Nanobody substitutions against a DUF3558 domain-containing protein

The starting design is a nanobody modelled against a DUF3558 domain-containing protein from Sphingomonadaceae, possibly a single domain of it. All structures here are computed, and every effect on binding is a prediction drawn from them.

Target: MTIDLRRSLCALALAGLAAGCSGGGAGGSSKGAEWAVDACKTFPAEAAGKAGGVAVAKAESSAATSNEQVTVSNCTYSSADGKDNFGVLLRQDKVSGQTVDEQLAGVTSQPDVTGPGEPVAMPKGKAVWMTKLRTLSYVPEGARMIVVTPPGAIAFGQAPVPVEQLKTKAIAIANAIEG

Starting nanobody: EVQLQASGGGLVQAGGSLRLSCAASGRTSSIMATAWFRQAPGKEREFVTAIDFLFGDKTYTDSVKGRFTISRDNAKNTVYLEMNSLKPEDTAVYYCATRGWHLGQLTFRPEDADYWGQGTQVTVSS

Folding the sequences together gives this model.
Amino acid sequence: MTIDLRRSLCALALAGLAAGCSGGGAGGSSKGAEWAVDACKTFPAEAAGKAGGVAVAKAESSAATSNEQVTVSNCTYSSADGKDNFGVLLRQDKVSGQTVDEQLAGVTSQPDVTGPGEPVAMPKGKAVWMTKLRTLSYVPEGARMIVVTPPGAIAFGQAPVPVEQLKTKAIAIANAIEG
Amino acid sequence: EVQLQASGGGLVQAGGSLRLSCAASGRTSSIMATAWFRQAPGKEREFVTAIDFLFGDKTYTDSVKGRFTISRDNAKNTVYLEMNSLKPEDTAVYYCATRGWHLGQLTFRPEDADYWGQGTQVTVSS
Repeated sequence: MTIDLRRSLCALALAGLAAGCSGGGAGGSSKGAEWAVDACKTFPAEAAGKAGGVAVAKAESSAATSNEQVTVSNCTYSSADGKDNFGVLLRQDKVSGQTVDEQLAGVTSQPDVTGPGEPVAMPKGKAVWMTKLRTLSYVPEGARMIVVTPPGAIAFGQAPVPVEQLKTKAIAIANAIEG
Repeated sequence: EVQLQASGGGLVQAGGSLRLSCAASGRTSSIMATAWFRQAPGKEREFVTAIDFLFGDKTYTDSVKGRFTISRDNAKNTVYLEMNSLKPEDTAVYYCATRGWHLGQLTFRPEDADYWGQGTQVTVSS
């Protein structure tokens, strides 16, 4: 019978002993440091088009932000005629300690801007539909967030896409990113 | 239909501090990010700092990191720039600008701004 010391090789790190006992980085992410640097690389046009049901002709990255606290990037996907558009924002928190619930509470704290958040079931983590922004905010784990603006969420001069269809598309895109 | 009022500039000695305010009115619920830019005489307008309203993420140009802090007061529809350890090269007219939601883009270049405030002069004497 082994006692708690069998677990203490990391706890020889224990409460503060050993260098090298911590597993992942302080950010707590299961993805590498490059995951959020270029959303167009992480979610390439072919995969995005399949998940979004859009014949993607163009994938455009915005400038990424990367600092001591966060890495964030966005990719915009559009059809050749520019009439079908959607966007994906990837965010990776470099500061550890936030849970899935804490990350979601942050994005739902501004309902005058985002609208109230409606919970959306995901296979892993948690998501909310931000009703005014017409986007899905998905937190697969506490260090990472995926924000999807689905095809049809922004449609100047076109008939509105039903919300349930937007949600379905956003969920499909989020699942395709997370794998 | 957003109006921005930038204020709080003035004359200050090197090493001193100032706090700028960018008060928004009108359709403020459309604002998703606020940035500060500055323009010294004879120079192009340059990015200083921004805060997004979805995550609260803050970005700073390298020359102001550790000295400047951007913050937001949602109840007052106001974004602040606290400037500490001011240097003569911080002398400029400071402008705030806002942008809305564009397929998840929150990055900020001058051409991405939907609305601009008038400038407020900051002068740092040596």

Numbering is sequential along each chain, not by an antibody scheme. The nanobody lays CDR3 across the target's strands, while CDR2 reaches from those strands to a helix, with D57 forming a salt bridge to target R91. CDR1 and the framework add hydrogen bonds to target loops. Substitutions are always in the nanobody, and the residues they touch are the target's. Each round is built on and compared with the running best, initially this design.

1. Problem: What does L103G/T107R do in CDR3? L103 packs against T76, N85, F86, T149 and I154, with a backbone hydrogen bond to N74; T107 rests on A63. Solution: Predicted affinity decreases sharply, and no reliable pose emerges. Glycine probably leaves the patch under 103 bare, though arginine may also fit poorly.

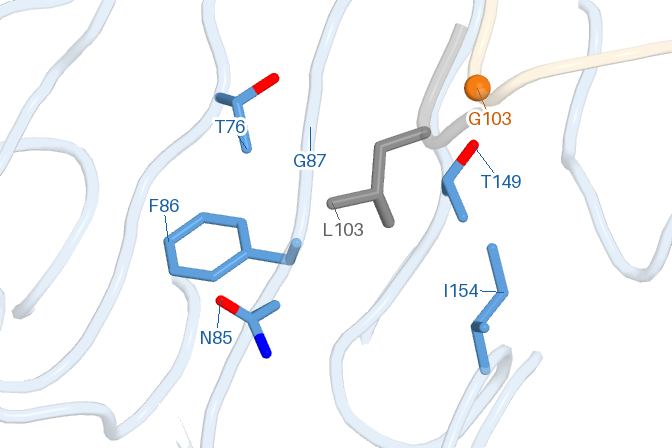
L103G near target T76, F86 and I154, with the old side chain gray, the new one orange and target residues blue. The close-ups each come from a single predicted structure, whose polar contacts are dashed; only those that persist from model to model count as bonds in the text.

2. Problem: In CDR2, L54 touches V107 and M130, and F55 touches L89, R91, V107 and M145. How does L54Y/F55I fare? Solution: It is predicted to bind more weakly. Y54 gains hydrogen bonds to T135 and S137, but I55 keeps only R91 and M145, and nanobody T59 leaves T65. The lost packing may outweigh the new bonds.

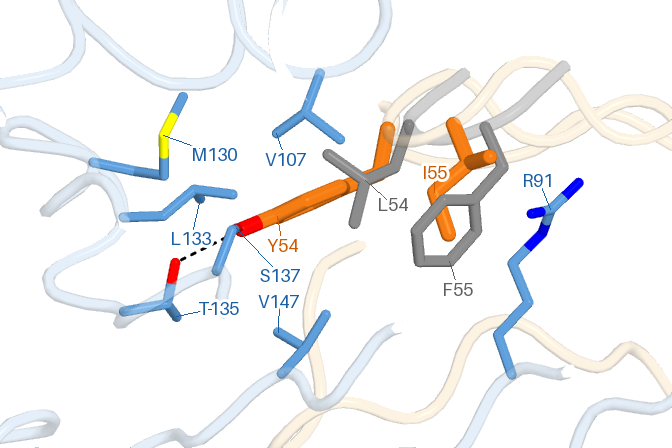
L54Y/F55I with target R91, V107, T135 and S137.

3. Problem: F55 lies between strand and helix, and CDR3's L106 rests on L89. What follows from F55M/L106V? Solution: Predicted affinity increases, making this the running best. M55 trades L89 for G106 on the helix, and V106 moves to T65, V72, S73 and N74, although L103 loses its backbone bond. Flexible methionine may fit the groove better, but either substitution could be responsible.

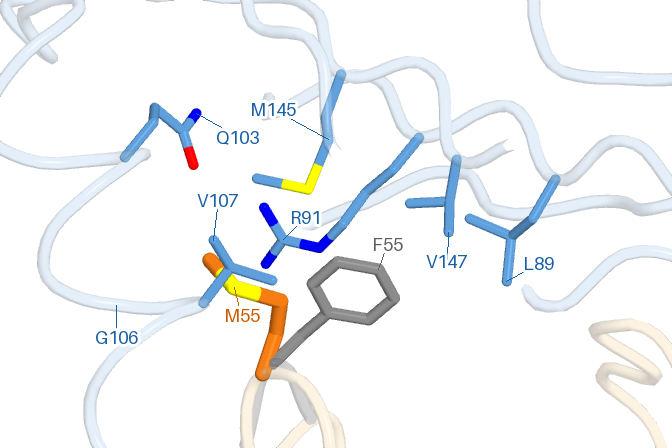
F55M with target R91, G106, V107 and M145.

4. Problem: What about F53H/L54T in CDR2, where F53 grazes Q110 and L54 packs against V107? Solution: The pair is predicted to impair binding severely, leaving no dependable pose. Both side chains become more polar, which may weaken hydrophobic contact beside the helix.

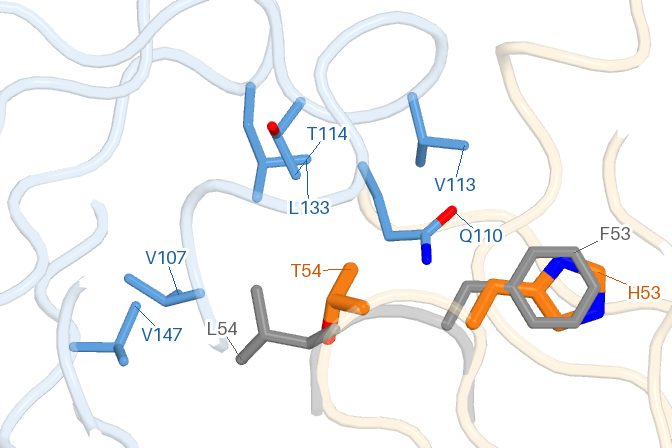
F53H/L54T laid onto the earlier pose, near target V107 and Q110.

5. Problem: CDR1's I31 brushes V113, and CDR2's K58 bonds to N67 through its backbone. What does I31F/K58D do? Solution: Predicted affinity falls steeply, and the placement becomes uncertain. These contacts do not explain the loss, since aspartate could make the same backbone bond.

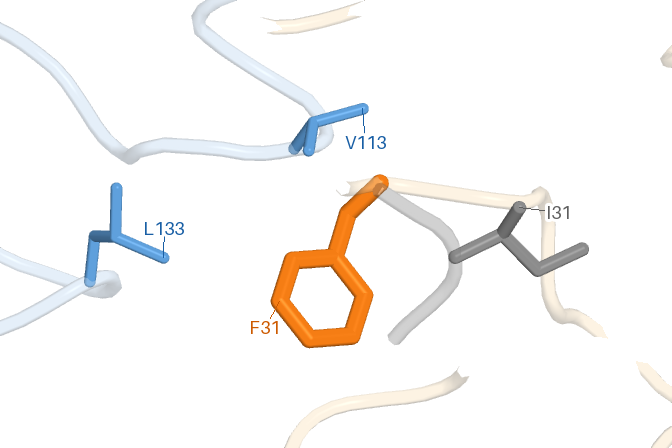
I31F laid onto the earlier pose, near target V113 and L133.

6. Problem: M55 contacts R91, G106, V107 and M145, while CDR3's Q105 skims S62 and N74. How does M55Y/Q105E compare? Solution: It is predicted to bind far more weakly, without a convincing pose. Phenylalanine fitted at 55, so tyrosine's hydroxyl or glutamate's charge seems likelier to blame than the ring alone.

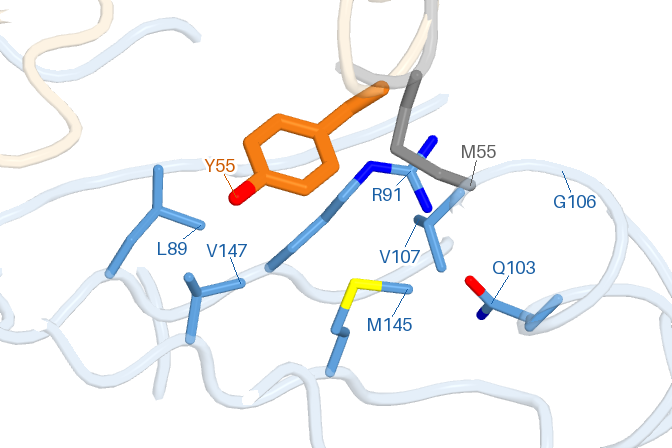
M55Y with target R91, V107 and M145.

7. Problem: L103 covers N85, F86, T149 and I154, and V106 lies against T65 and V72 through N74. What comes of L103N/V106L? Solution: Predicted affinity decreases greatly. N103 hydrogen-bonds to N85 but gives up T149 and I154, while L106 returns to L89. A polar bond probably cannot replace the nonpolar cover.

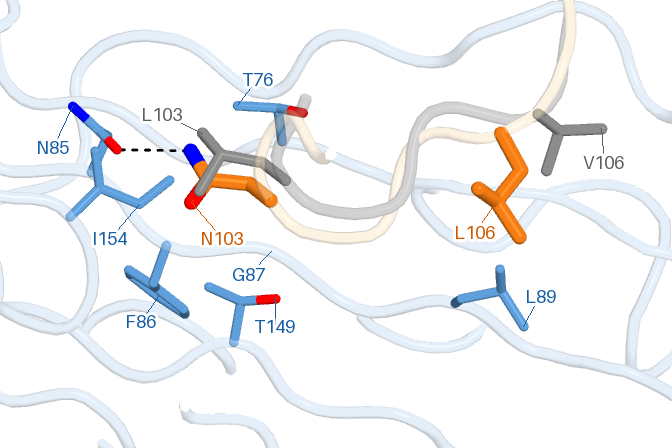
L103N/V106L with target N85, L89, T149 and I154.

8. Problem: CDR3's W101 packs against L133, T135 and V147 and hydrogen-bonds to T149; V106 sits by V72. What is the effect of W101Q/V106Y? Solution: The pair is predicted to impair binding badly. Q101 bonds to the L133 backbone but loses T135, V147 and T149, and Y106 finds no lasting contact. Glutamine likely cannot replace the broad indole surface.

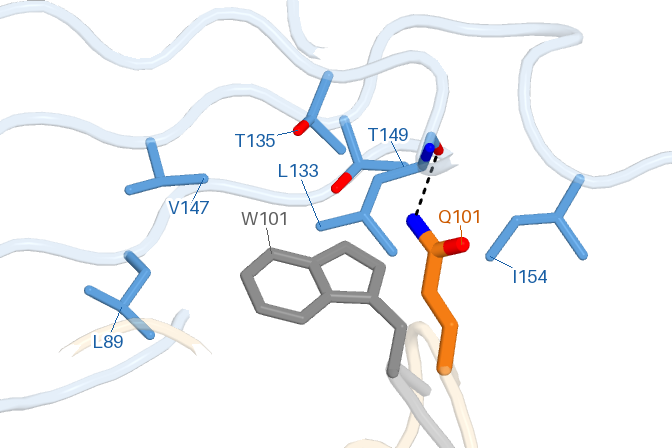
W101Q with target L133, T135, V147 and T149.

9. Problem: With L54 on V107 and V106 on the strand around V72, how does L54S/V106L do? Solution: It is predicted to bind much more weakly, and its pose is unresolved. Leucine at 106 was accommodated at the start, so suspicion falls on small, polar serine.

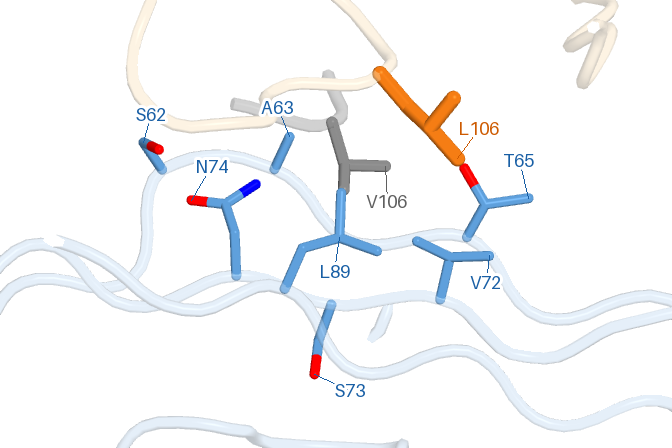
V106L with target T65, V72, N74 and L89.

10. Problem: F53 lightly meets Q110, and L54 leans on V107. What does F53N/L54I bring? Solution: Predicted affinity drops heavily, with no trustworthy pose. Isoleucine is still hydrophobic, so leucine's shape may matter, or the ring at 53 may support the loop.

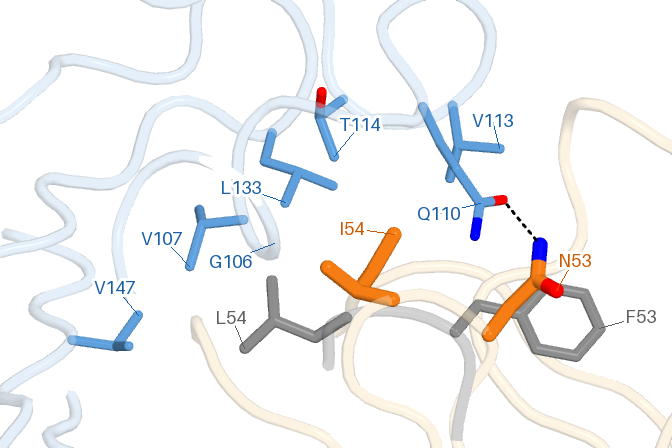
F53N/L54I with target V107, Q110 and V113.

11. Problem: W101 spans L133, T135 and V147, and CDR3's G104 only just reaches N74, L89 and T149. How does W101D/G104V fare? Solution: It is predicted to bind far more weakly and cannot be placed reliably. Aspartate puts charge on a largely nonpolar patch, and valine may crowd the loop.

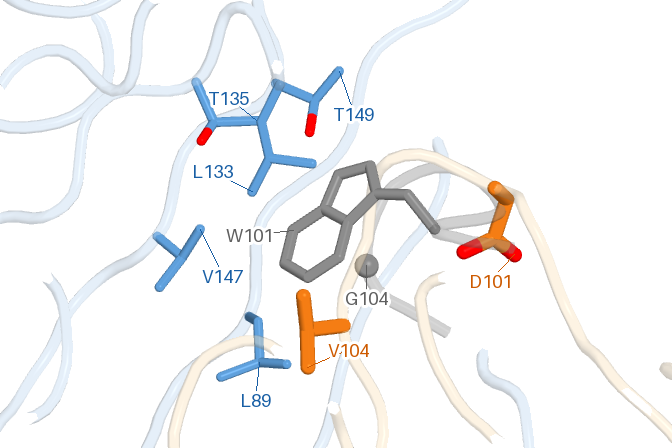
W101D/G104V with target L89, L133, V147 and T149.

12. Problem: CDR1's S29 grazes D112 and V113, while M55 lies between R91 and the helix. What happens with S29R/M55Y? Solution: Predicted affinity decreases markedly, and no clear pose remains. Tyrosine at 55 again accompanies a loss, suggesting a poor fit, though arginine may contribute.

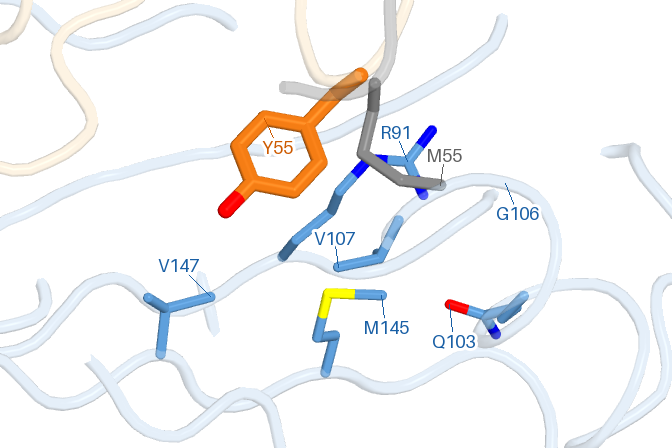
M55Y with target R91, Q103, G106 and V107.

13. Problem: I31 has slight contact with V113, as CDR2's T59 does with T65. What follows from I31S/T59I? Solution: The pair is predicted to impair binding greatly, leaving the pose in doubt. Such light contacts offer no explanation; I31 might help shape CDR1.

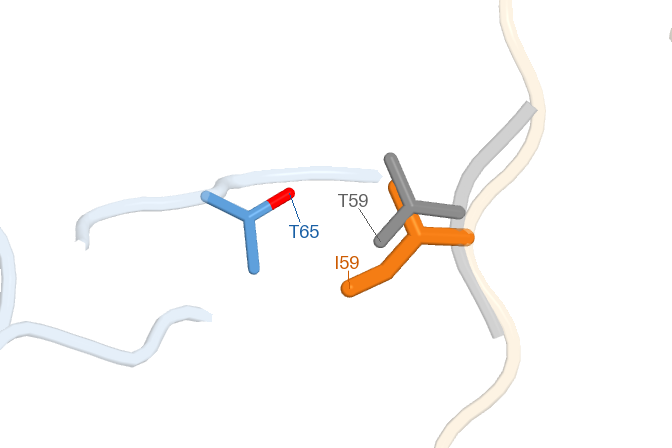
T59I beside target T65.

14. Problem: L103 sits on the patch around F86 and I154, and V106 beside V72. How does L103F/V106T compare? Solution: It is predicted to bind more weakly. F103 extends to T76 and F156, but T106 exchanges valine's contacts for L89 alone. Its hydroxyl may suit that nonpolar neighbour poorly.

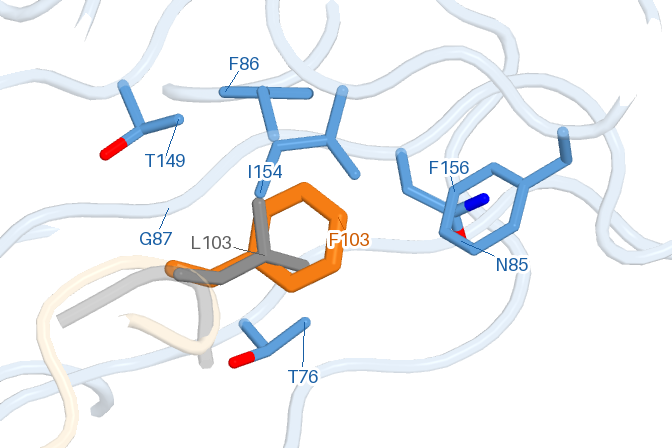
L103F with target T76, F86, I154 and F156.

15. Problem: S29 skims D112 and V113, and T107 packs against S62 and A63. What does S29R/T107D do? Solution: Predicted affinity decreases steeply, with no credible pose. Either new charge could be disruptive, and the contacts cannot say which.

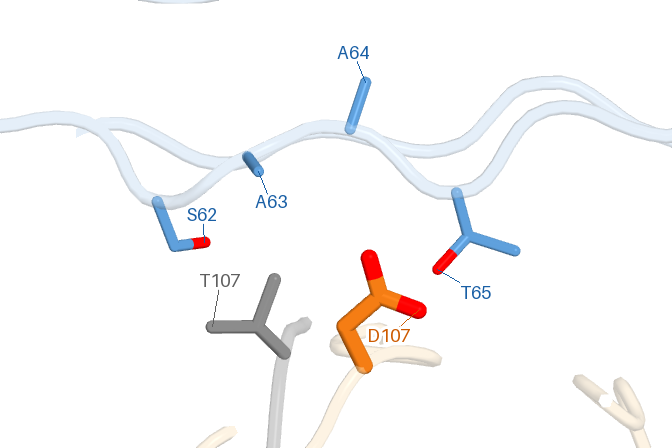
T107D laid onto the earlier pose, near target S62 and A63.

16. Problem: L103 contacts N85, F86, T149 and I154, and V106 contacts T65 and V72 through N74. What results from L103F/V106L? Solution: The pair is predicted to improve binding and becomes the running best. F103 adds T76, G87 and F156, L106 packs against L89, and the F53 backbone bonds to Q110. Only position 106 differs from round 14, and only 103 from round 7, so leucine outperforms threonine and phenylalanine outperforms asparagine, probably through nonpolar packing.

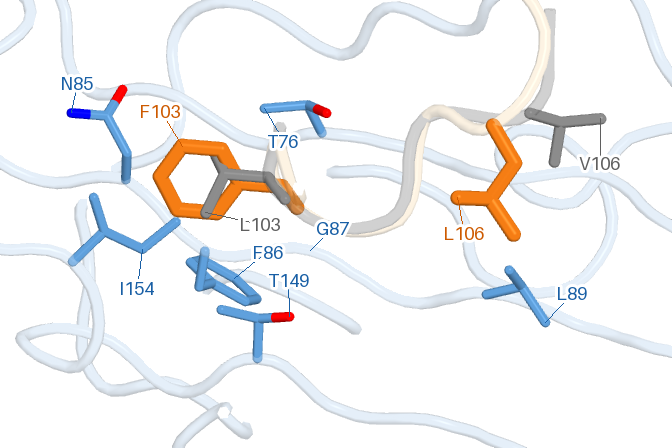
L103F/V106L with target F86, G87, L89 and I154.

The overall best is the round 16 design, predicted to bind far more tightly than the start, with a confidently modelled interface. It carries F55M/L103F, position 106 having returned to leucine.

Final nanobody: EVQLQASGGGLVQAGGSLRLSCAASGRTSSIMATAWFRQAPGKEREFVTAIDFLMGDKTYTDSVKGRFTISRDNAKNTVYLEMNSLKPEDTAVYYCATRGWHFGQLTFRPEDADYWGQGTQVTVSS

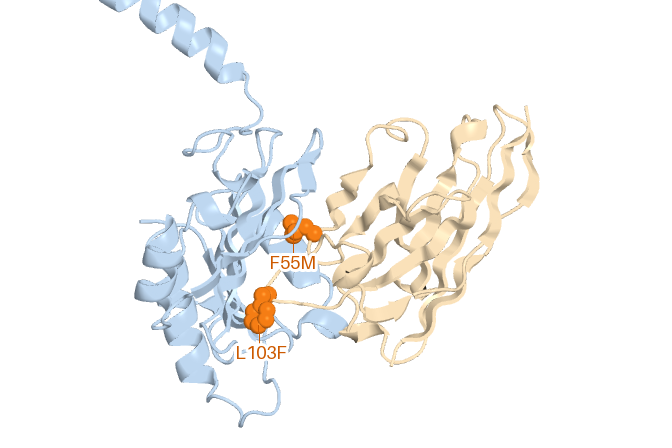
The final complex, target pale blue and nanobody pale orange, with side chains that differ from the start as orange spheres.

The predictions favor hydrophobic side chains across the target's strands and adjoining helix. In CDR3, that means tryptophan at 101 over L133 and V147, phenylalanine at 103 over F86, I154 and F156, and, alongside that phenylalanine, leucine at 106 on L89. In CDR2, they favor leucine at 54 and methionine at 55 against V107. Polar contacts surround this core, including nanobody D57 with target R91 and nanobody T107 with target S62 and A63. They disfavor small or polar replacements in the core, tyrosine at 55 and new charges at the rim, although substitutions came in pairs, so individual blame mostly remains an inference.